The target is a bacterial TfoX N-terminal domain-containing protein.

Target sequence: MSNNYLDQFNIIAERFSFERHGVVKGKMMSSPGLKYNNKIFAFYHKETMGFRLGPDFKPGSFGLMNAKPLSPFKTKPPLKGWYVVDHNESNLWEDLTELAMEFTMTLK

Starting minibinder sequence: QSFEEIVKILNDQGFETKEELFKFLMYLLLREVEDTGDFEKGMKLAKEIVKHYGVPEEYIKEFEEAAKEVLNQ

The two are predicted to dock like this:
């Protein structure tokens, strides 16, 4: 299969870690991801990517149709500013990685 | 995945509240449980983290239900 979603993530991760000062690959538990200043801003799990986009991010304005707020629990509010985006919109993963990196660069 | 490693990850993330830290970690821990099938390790870690950061004890039950759900999918 030429469309391996882990491969798509790995290509993005290699480019960002090579091209962007201070960006490194890393793992958060079993999920591979990208870090800046030791802060995870993007990660991959089972044909889905998660992104730290910040509290002001509005998925609809970006044209993102199926992003879900990151939520471990059905009965509790989601983690504000974090979104998960499945493979159906993997064409946006690279742009979202850029946005998440930029947001994370604003953190102390 | 040791408790010490998990705590280091949380402390480095720059979250403003302990609830935010907990939610982020619980999401990742549920993905770990989904991948490994190791419900008991997931529960042990979740309990340790709840105690360490002093988040409400109700989160242990919430984690248990979510972990059962991912293992049944």
């Amino acid at each position: 299969m030429s469309n391996n979603y882990l491969d798509q993530f790995n290509i993005i991760a290699e480019r960002f870690s090579f091209e962007r000062h201070g960006v490194v690959k890393g793992k958060m538990m079993s999920s591979p991801g990208l870090k800046y200043n030791n802060k995870i801003f993007a990660f991959y799990h089972k044909e889905t990517m998660g992104f730290r986009l910040g509290p002001d991010f509005k998925p609809g304005s970006f044209g993102l149709m199926n992003a879900k707020p990151l939520s471990p629990f059905k009965t509790k509010p989601p983690l504000k500013g974090w979104y998960v985006v499945d493979h159906n919109e993997s064409n946006l993963w690279e742009d979202l990685t850029e946005l998440a990196m930029e947001f994370t660069m604003t953190l102390k | 995945q040791s408790f010490e490693e998990i705590v280091k990850i949380l402390n480095d993330q720059g979250f403003e509240t302990k609830e935010e830290l907990f939610k982020f970690l619980m999401y990742l821990l549920l993905r770990e449980v989904e991948d490994t099938g190791d419900f008991e390790k997931g529960m042990k870690l979740a309990k340790e983290i709840v105690k360490h950061y002093g988040v409400p004890e109700e989160y242990i039950k919430e984690f248990e239900e979510a972990a059962k759900e991912v293992l049944n999918q």

All structures and binding outcomes described here are computational predictions, not measurements.

## Mutant 1: position 25

Changing L to F at position 25, in helix 2 of the binder, makes the modelled interaction stronger. The leucine only grazes target M29, whereas the phenylalanine rests against it. The larger ring probably fills a gap, and aromatic faces generally pair well with methionine. Binder Q1 and R31 also gain hydrogen bonds to the target, although binder F24 loses contact with target M28 and I40. This mutant becomes the parent.

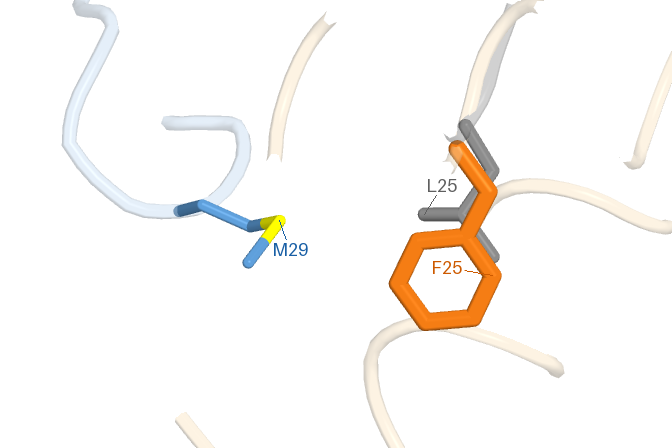
The change of L to F at position 25 beside target M29, with the old side chain in gray, the new one in orange and the target in blue. In every panel, a dashed line is a polar contact in that particular model; the discussion ignores those that don't recur across predictions.

## Mutant 2: position 30

With L to Y at position 30, also in helix 2, the modelled interaction gets weaker. Binder L30 lies against target P72, but the tyrosine finds no lasting partner, and binder M26 loses its contact with the same proline. A long ring with a polar tip seems to fit this target loop less well than a compact aliphatic group. The parent keeps L30.

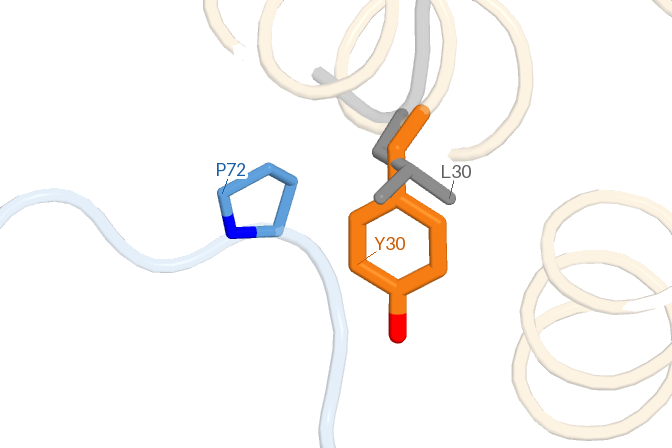
The change of L to Y at position 30, shown with target P72.

## Mutant 3: position 13

In helix 1, Q to W at position 13 weakens the predicted interaction. The glutamine contacts target K39 and I40, hydrogen bonds to the backbone of I40, and uses its own backbone to bond with target R52. Tryptophan makes nonpolar contact with target M28 and I40 but keeps neither hydrogen bond. This suggests that the target strand is better served by a well-placed amide than by added hydrophobic surface, and Q13 stays.

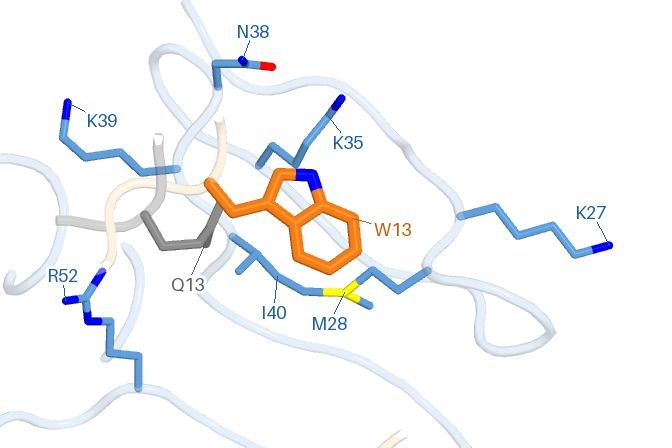
The change of Q to W at position 13, among target residues including M28, K39, I40 and R52.

## Mutant 4: position 32

The modelled interaction becomes much weaker with E to T at position 32. In the parent, this helix 2 glutamate lies along target M29. The mutant cannot be placed reliably on the target, so its contacts are unknown. Threonine may be too short to cover the methionine, and it also removes a charge and introduces branching near the backbone, which helices tend to disfavor. The change is dropped.

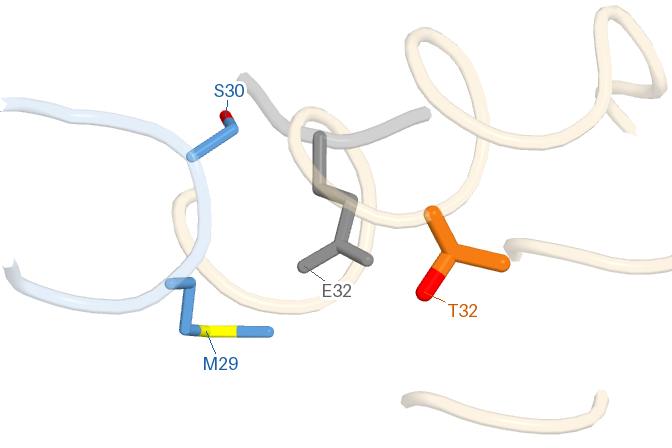
The change of E to T at position 32, superimposed on the parent's pose near target M29 and S30.

## Mutant 5: position 27

Changing Y to Q at position 27 greatly weakens the modelled interaction. From the middle of helix 2, the tyrosine meets a hydrophobic patch formed by target F43, L70 and P72. With glutamine, no dependable bound arrangement emerges. A flexible, polar amide is presumably a poor substitute for a broad ring on this nonpolar surface, and the parent retains Y27.

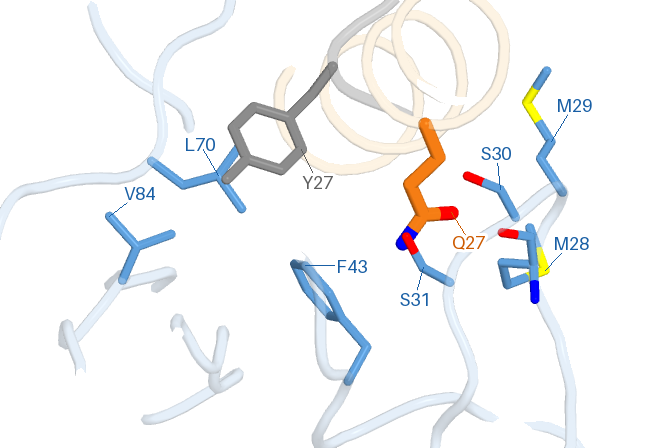
The change of Y to Q at position 27, overlaid on the parent's pose with target residues including F43, L70 and V84.

## Mutant 6: position 29

The change of L to Y at position 29 leaves the predicted interaction about the same. Both side chains reach from helix 2 to target M29, so the ring appears to be accommodated without adding anything useful. Elsewhere, binder K23 and F24 gain contacts while Q1, I6 and D12 lose some, shifts that may offset one another. The parent is unchanged.

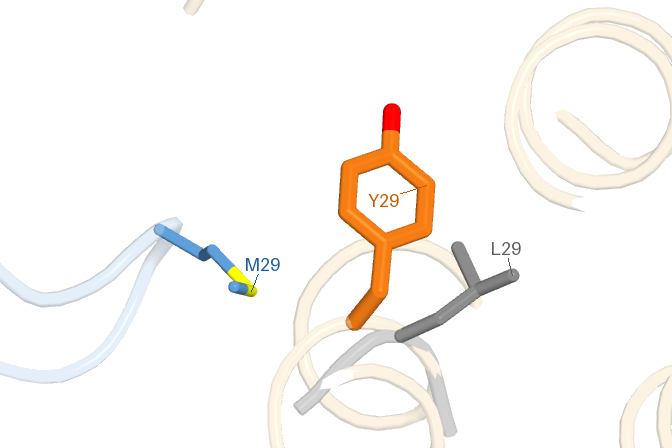
The change of L to Y at position 29, next to target M29.

## Mutant 7: position 34

Toward the end of helix 2, E to Y at position 34 gives a weaker modelled interaction. The glutamate sits against target H45 and K46, which the tyrosine only skims. Binder F25 also loses its contact with target M29, and binder Q1 its hydrogen bonds to the target backbone. One possibility is that the bulky ring fits poorly and shifts the binder enough to disturb distant contacts. E34 is retained.

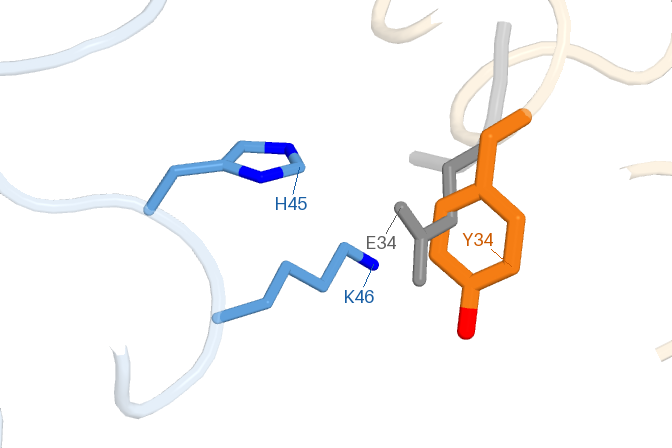
The change of E to Y at position 34, with target H45 and K46.

## Mutant 8: position 69

Modelled binding is essentially unaffected by E to I at position 69, in helix 4. The glutamate forms a salt bridge with target K74, while the isoleucine has no persistent contact with the target. The bridge therefore seems to contribute little, as is common for ion pairs whose partners can be solvated by water instead. The change is not carried forward.

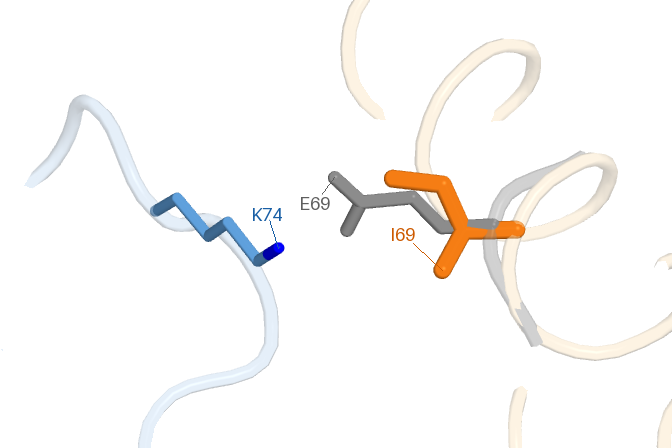
The change of E to I at position 69, shown with target K74.

## Mutant 9: position 29

With L to V at position 29, the modelled interaction holds roughly steady. Valine, though shorter, still touches target M29, and the loss of some binder contacts with target L79 and P72 has no evident net cost. Since leucine, tyrosine and valine perform alike, this position appears to tolerate a range of sizes among largely nonpolar side chains. L29 remains in the parent.

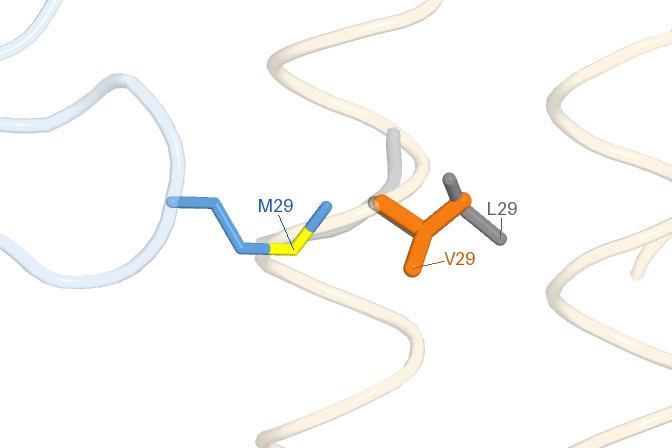
The change of L to V at position 29, beside target M29.

## Mutant 10: position 27

A weaker predicted interaction follows from Y to L at position 27. Leucine reaches the same target residues as tyrosine, F43, L70 and P72, so the identity of its partners does not explain the decline. It may cover them less fully, and nearby, binder K23 loses contact with target P72 and binder F25 with target M29. Together with the larger penalty for glutamine, this suggests that hydrophobicity supplies part of what the patch needs and the aromatic side chain adds more. Y27 is kept.

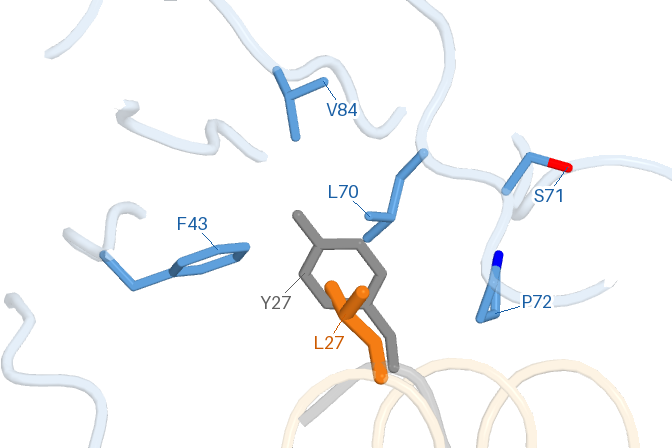
The change of Y to L at position 27, with target F43, L70, S71, P72 and V84.

## Mutant 11: position 20

Changing E to I at position 20, early in helix 2, makes the modelled interaction far weaker. The glutamate contacts target L79, and the mutant has no reliably predicted position on the target. That contact alone does not account for the result, because isoleucine would ordinarily suit a leucine partner. The negative charge may matter, since acidic residues tend to stabilize the amino-terminal end of a helix. The change is discarded.

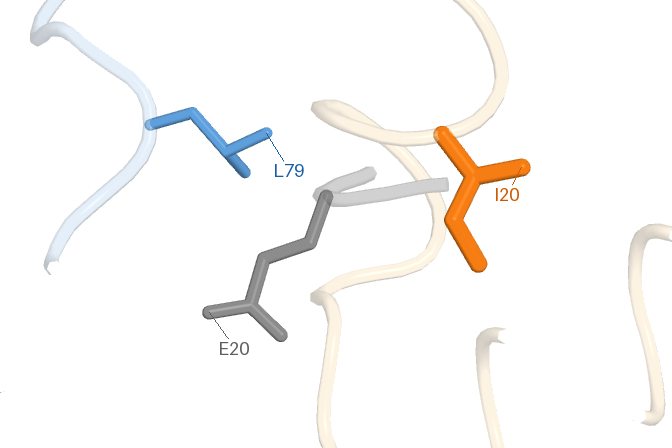
The change of E to I at position 20, placed on the parent's pose beside target L79.

## Mutant 12: position 24

The predicted interaction weakens sharply with F to R at position 24. This helix 2 phenylalanine sits among target F43, L79 and W82. Arginine still reaches L79 and W82 and trades F43 for target M28, while binder Q1 and I6 lose contacts with the target. The likely cost is that of holding a charged group in a hydrophobic site that a neutral ring fills well. The parent keeps F24.

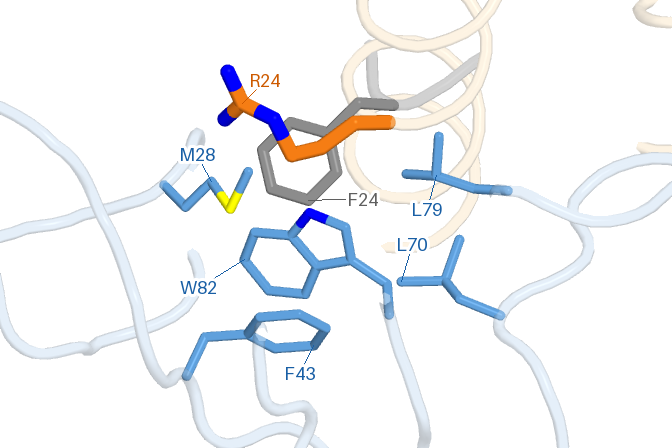
The change of F to R at position 24, among target M28, F43, L70, L79 and W82.

## Mutant 13: position 34

The change of E to N at position 34 makes little difference to the modelled interaction. Where glutamate rests against target H45 and K46, asparagine merely brushes K46. Neither the charge nor close contact seems necessary here, although a hydrogen bond gained between binder E32 and target S30 may compensate. The earlier penalty for tyrosine is thus more plausibly due to its bulk than to loss of the acid. The parent stays as it is.

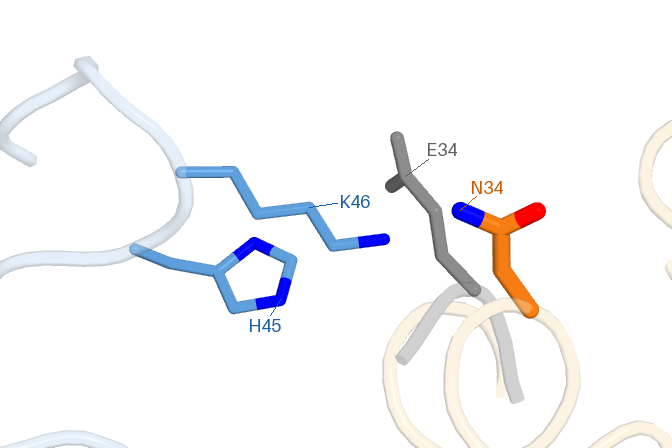
The change of E to N at position 34, near target H45 and K46.

## Mutant 14: position 20

With E to V at position 20, the modelled interaction gets much weaker. The parent's glutamate touches target L79, but the valine mutant yields no trustworthy complex in which to examine contacts. Valine and isoleucine are both uncharged and branched at the beta carbon, and either property could underlie their shared outcome. The change is not kept.

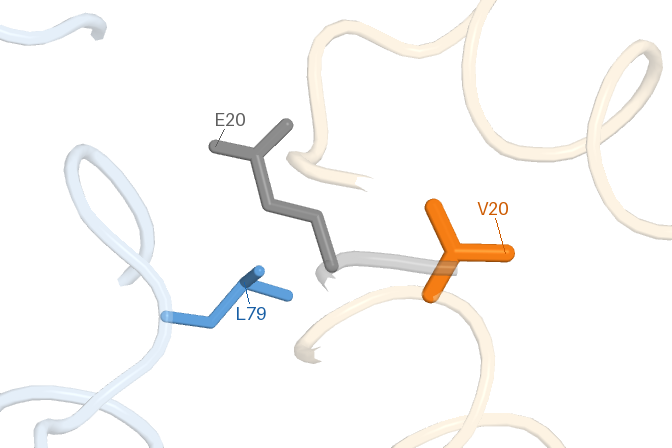
The change of E to V at position 20, superimposed on the parent's pose with target L79.

## Mutant 15: position 20

Changing E to D at position 20 strengthens the modelled interaction. Aspartate preserves both the negative charge and the contact with target L79. Around it, binder K23 gains contacts with target F73 and L79, and binder F24 with target I40, although binder F15 parts from target W82 and binder L28 from target M29. The shorter acid may let this end of helix 2 settle more closely while supplying the charge that isoleucine and valine lack. This mutant, carrying D20 and F25, becomes the parent.

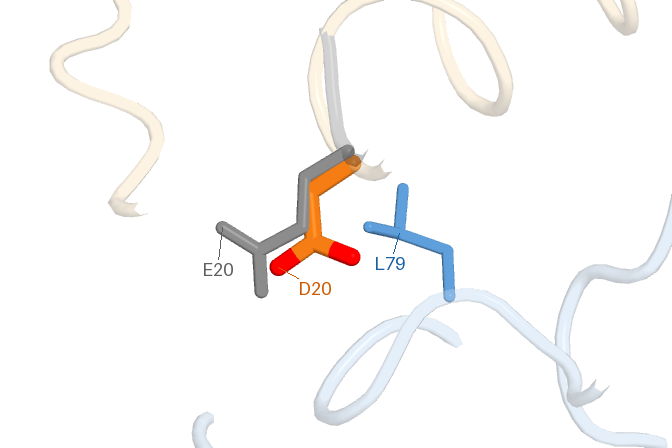
The change of E to D at position 20, beside target L79.

## Mutant 16: position 26

Relative to the new parent, M to A at position 26 leaves the predicted interaction far weaker. The methionine extends from helix 2 to target P72 and F73, and with alanine the binder's placement becomes uncertain. A methyl group is probably too small to reach these rings, which a long, flexible, nonpolar side chain can mold itself against. M26 is retained.

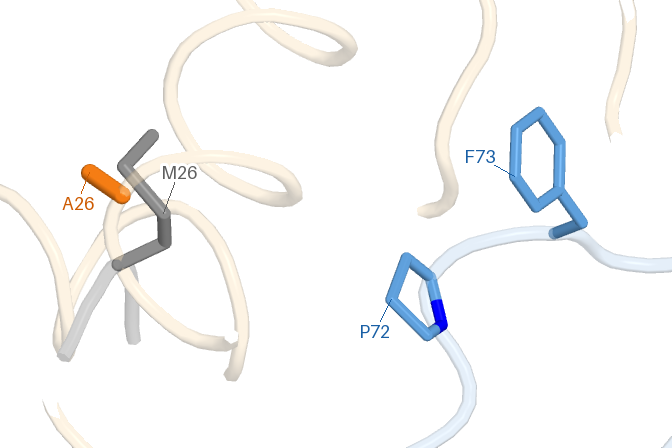
The change of M to A at position 26, with target P72 and F73.

## The final design and the target's preferences

The best design in the series combines L to F at position 25 with E to D at position 20. Its interface is predicted with confidence, and its modelled interaction is much stronger than that of the starting design.

Final sequence: QSFEEIVKILNDQGFETKEDLFKFFMYLLLREVEDTGDFEKGMKLAKEIVKHYGVPEEYIKEFEEAAKEVLNQ

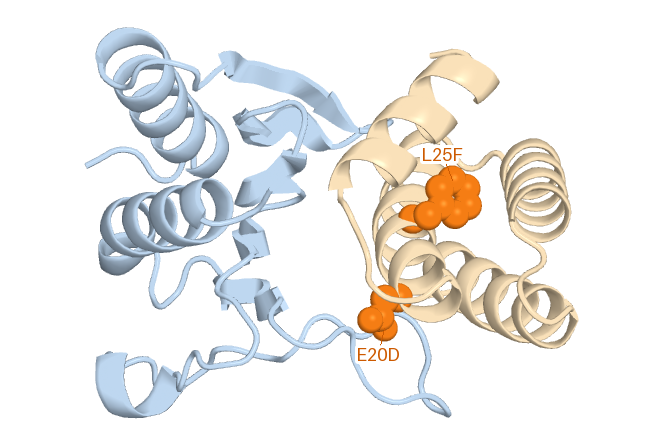
The whole final complex, with the target in pale blue, the binder in pale orange and the changed binder side chains, D20 and F25, as orange spheres.

The predictions favor a binder that presents large nonpolar side chains from helix 2. In the final model, binder F24 meets target I40, L79 and W82, binder Y27 covers target F43, L70 and V84, and binder M26 lies against target P72 and F73. Phenylalanine is preferred to leucine at position 25, beside target M29. Around this core, the favored binder residues are polar: a glutamine at 13 that hydrogen bonds to the target backbone, glutamate over threonine at 32, and an acid at 20, preferably aspartate. Binder positions 29 and 69 tolerate the replacements tried, and position 34 accepts asparagine.

The predictions argue against a positive charge at binder position 24, loss of the aromatic ring at 27, especially to a polar amide, truncation at 26, and beta-branched residues at 20 or 32. They also discourage adding aromatic bulk indiscriminately, since a ring strengthens modelled binding at 25, where leucine scarcely reaches the target, but weakens it at 13, 30 and 34.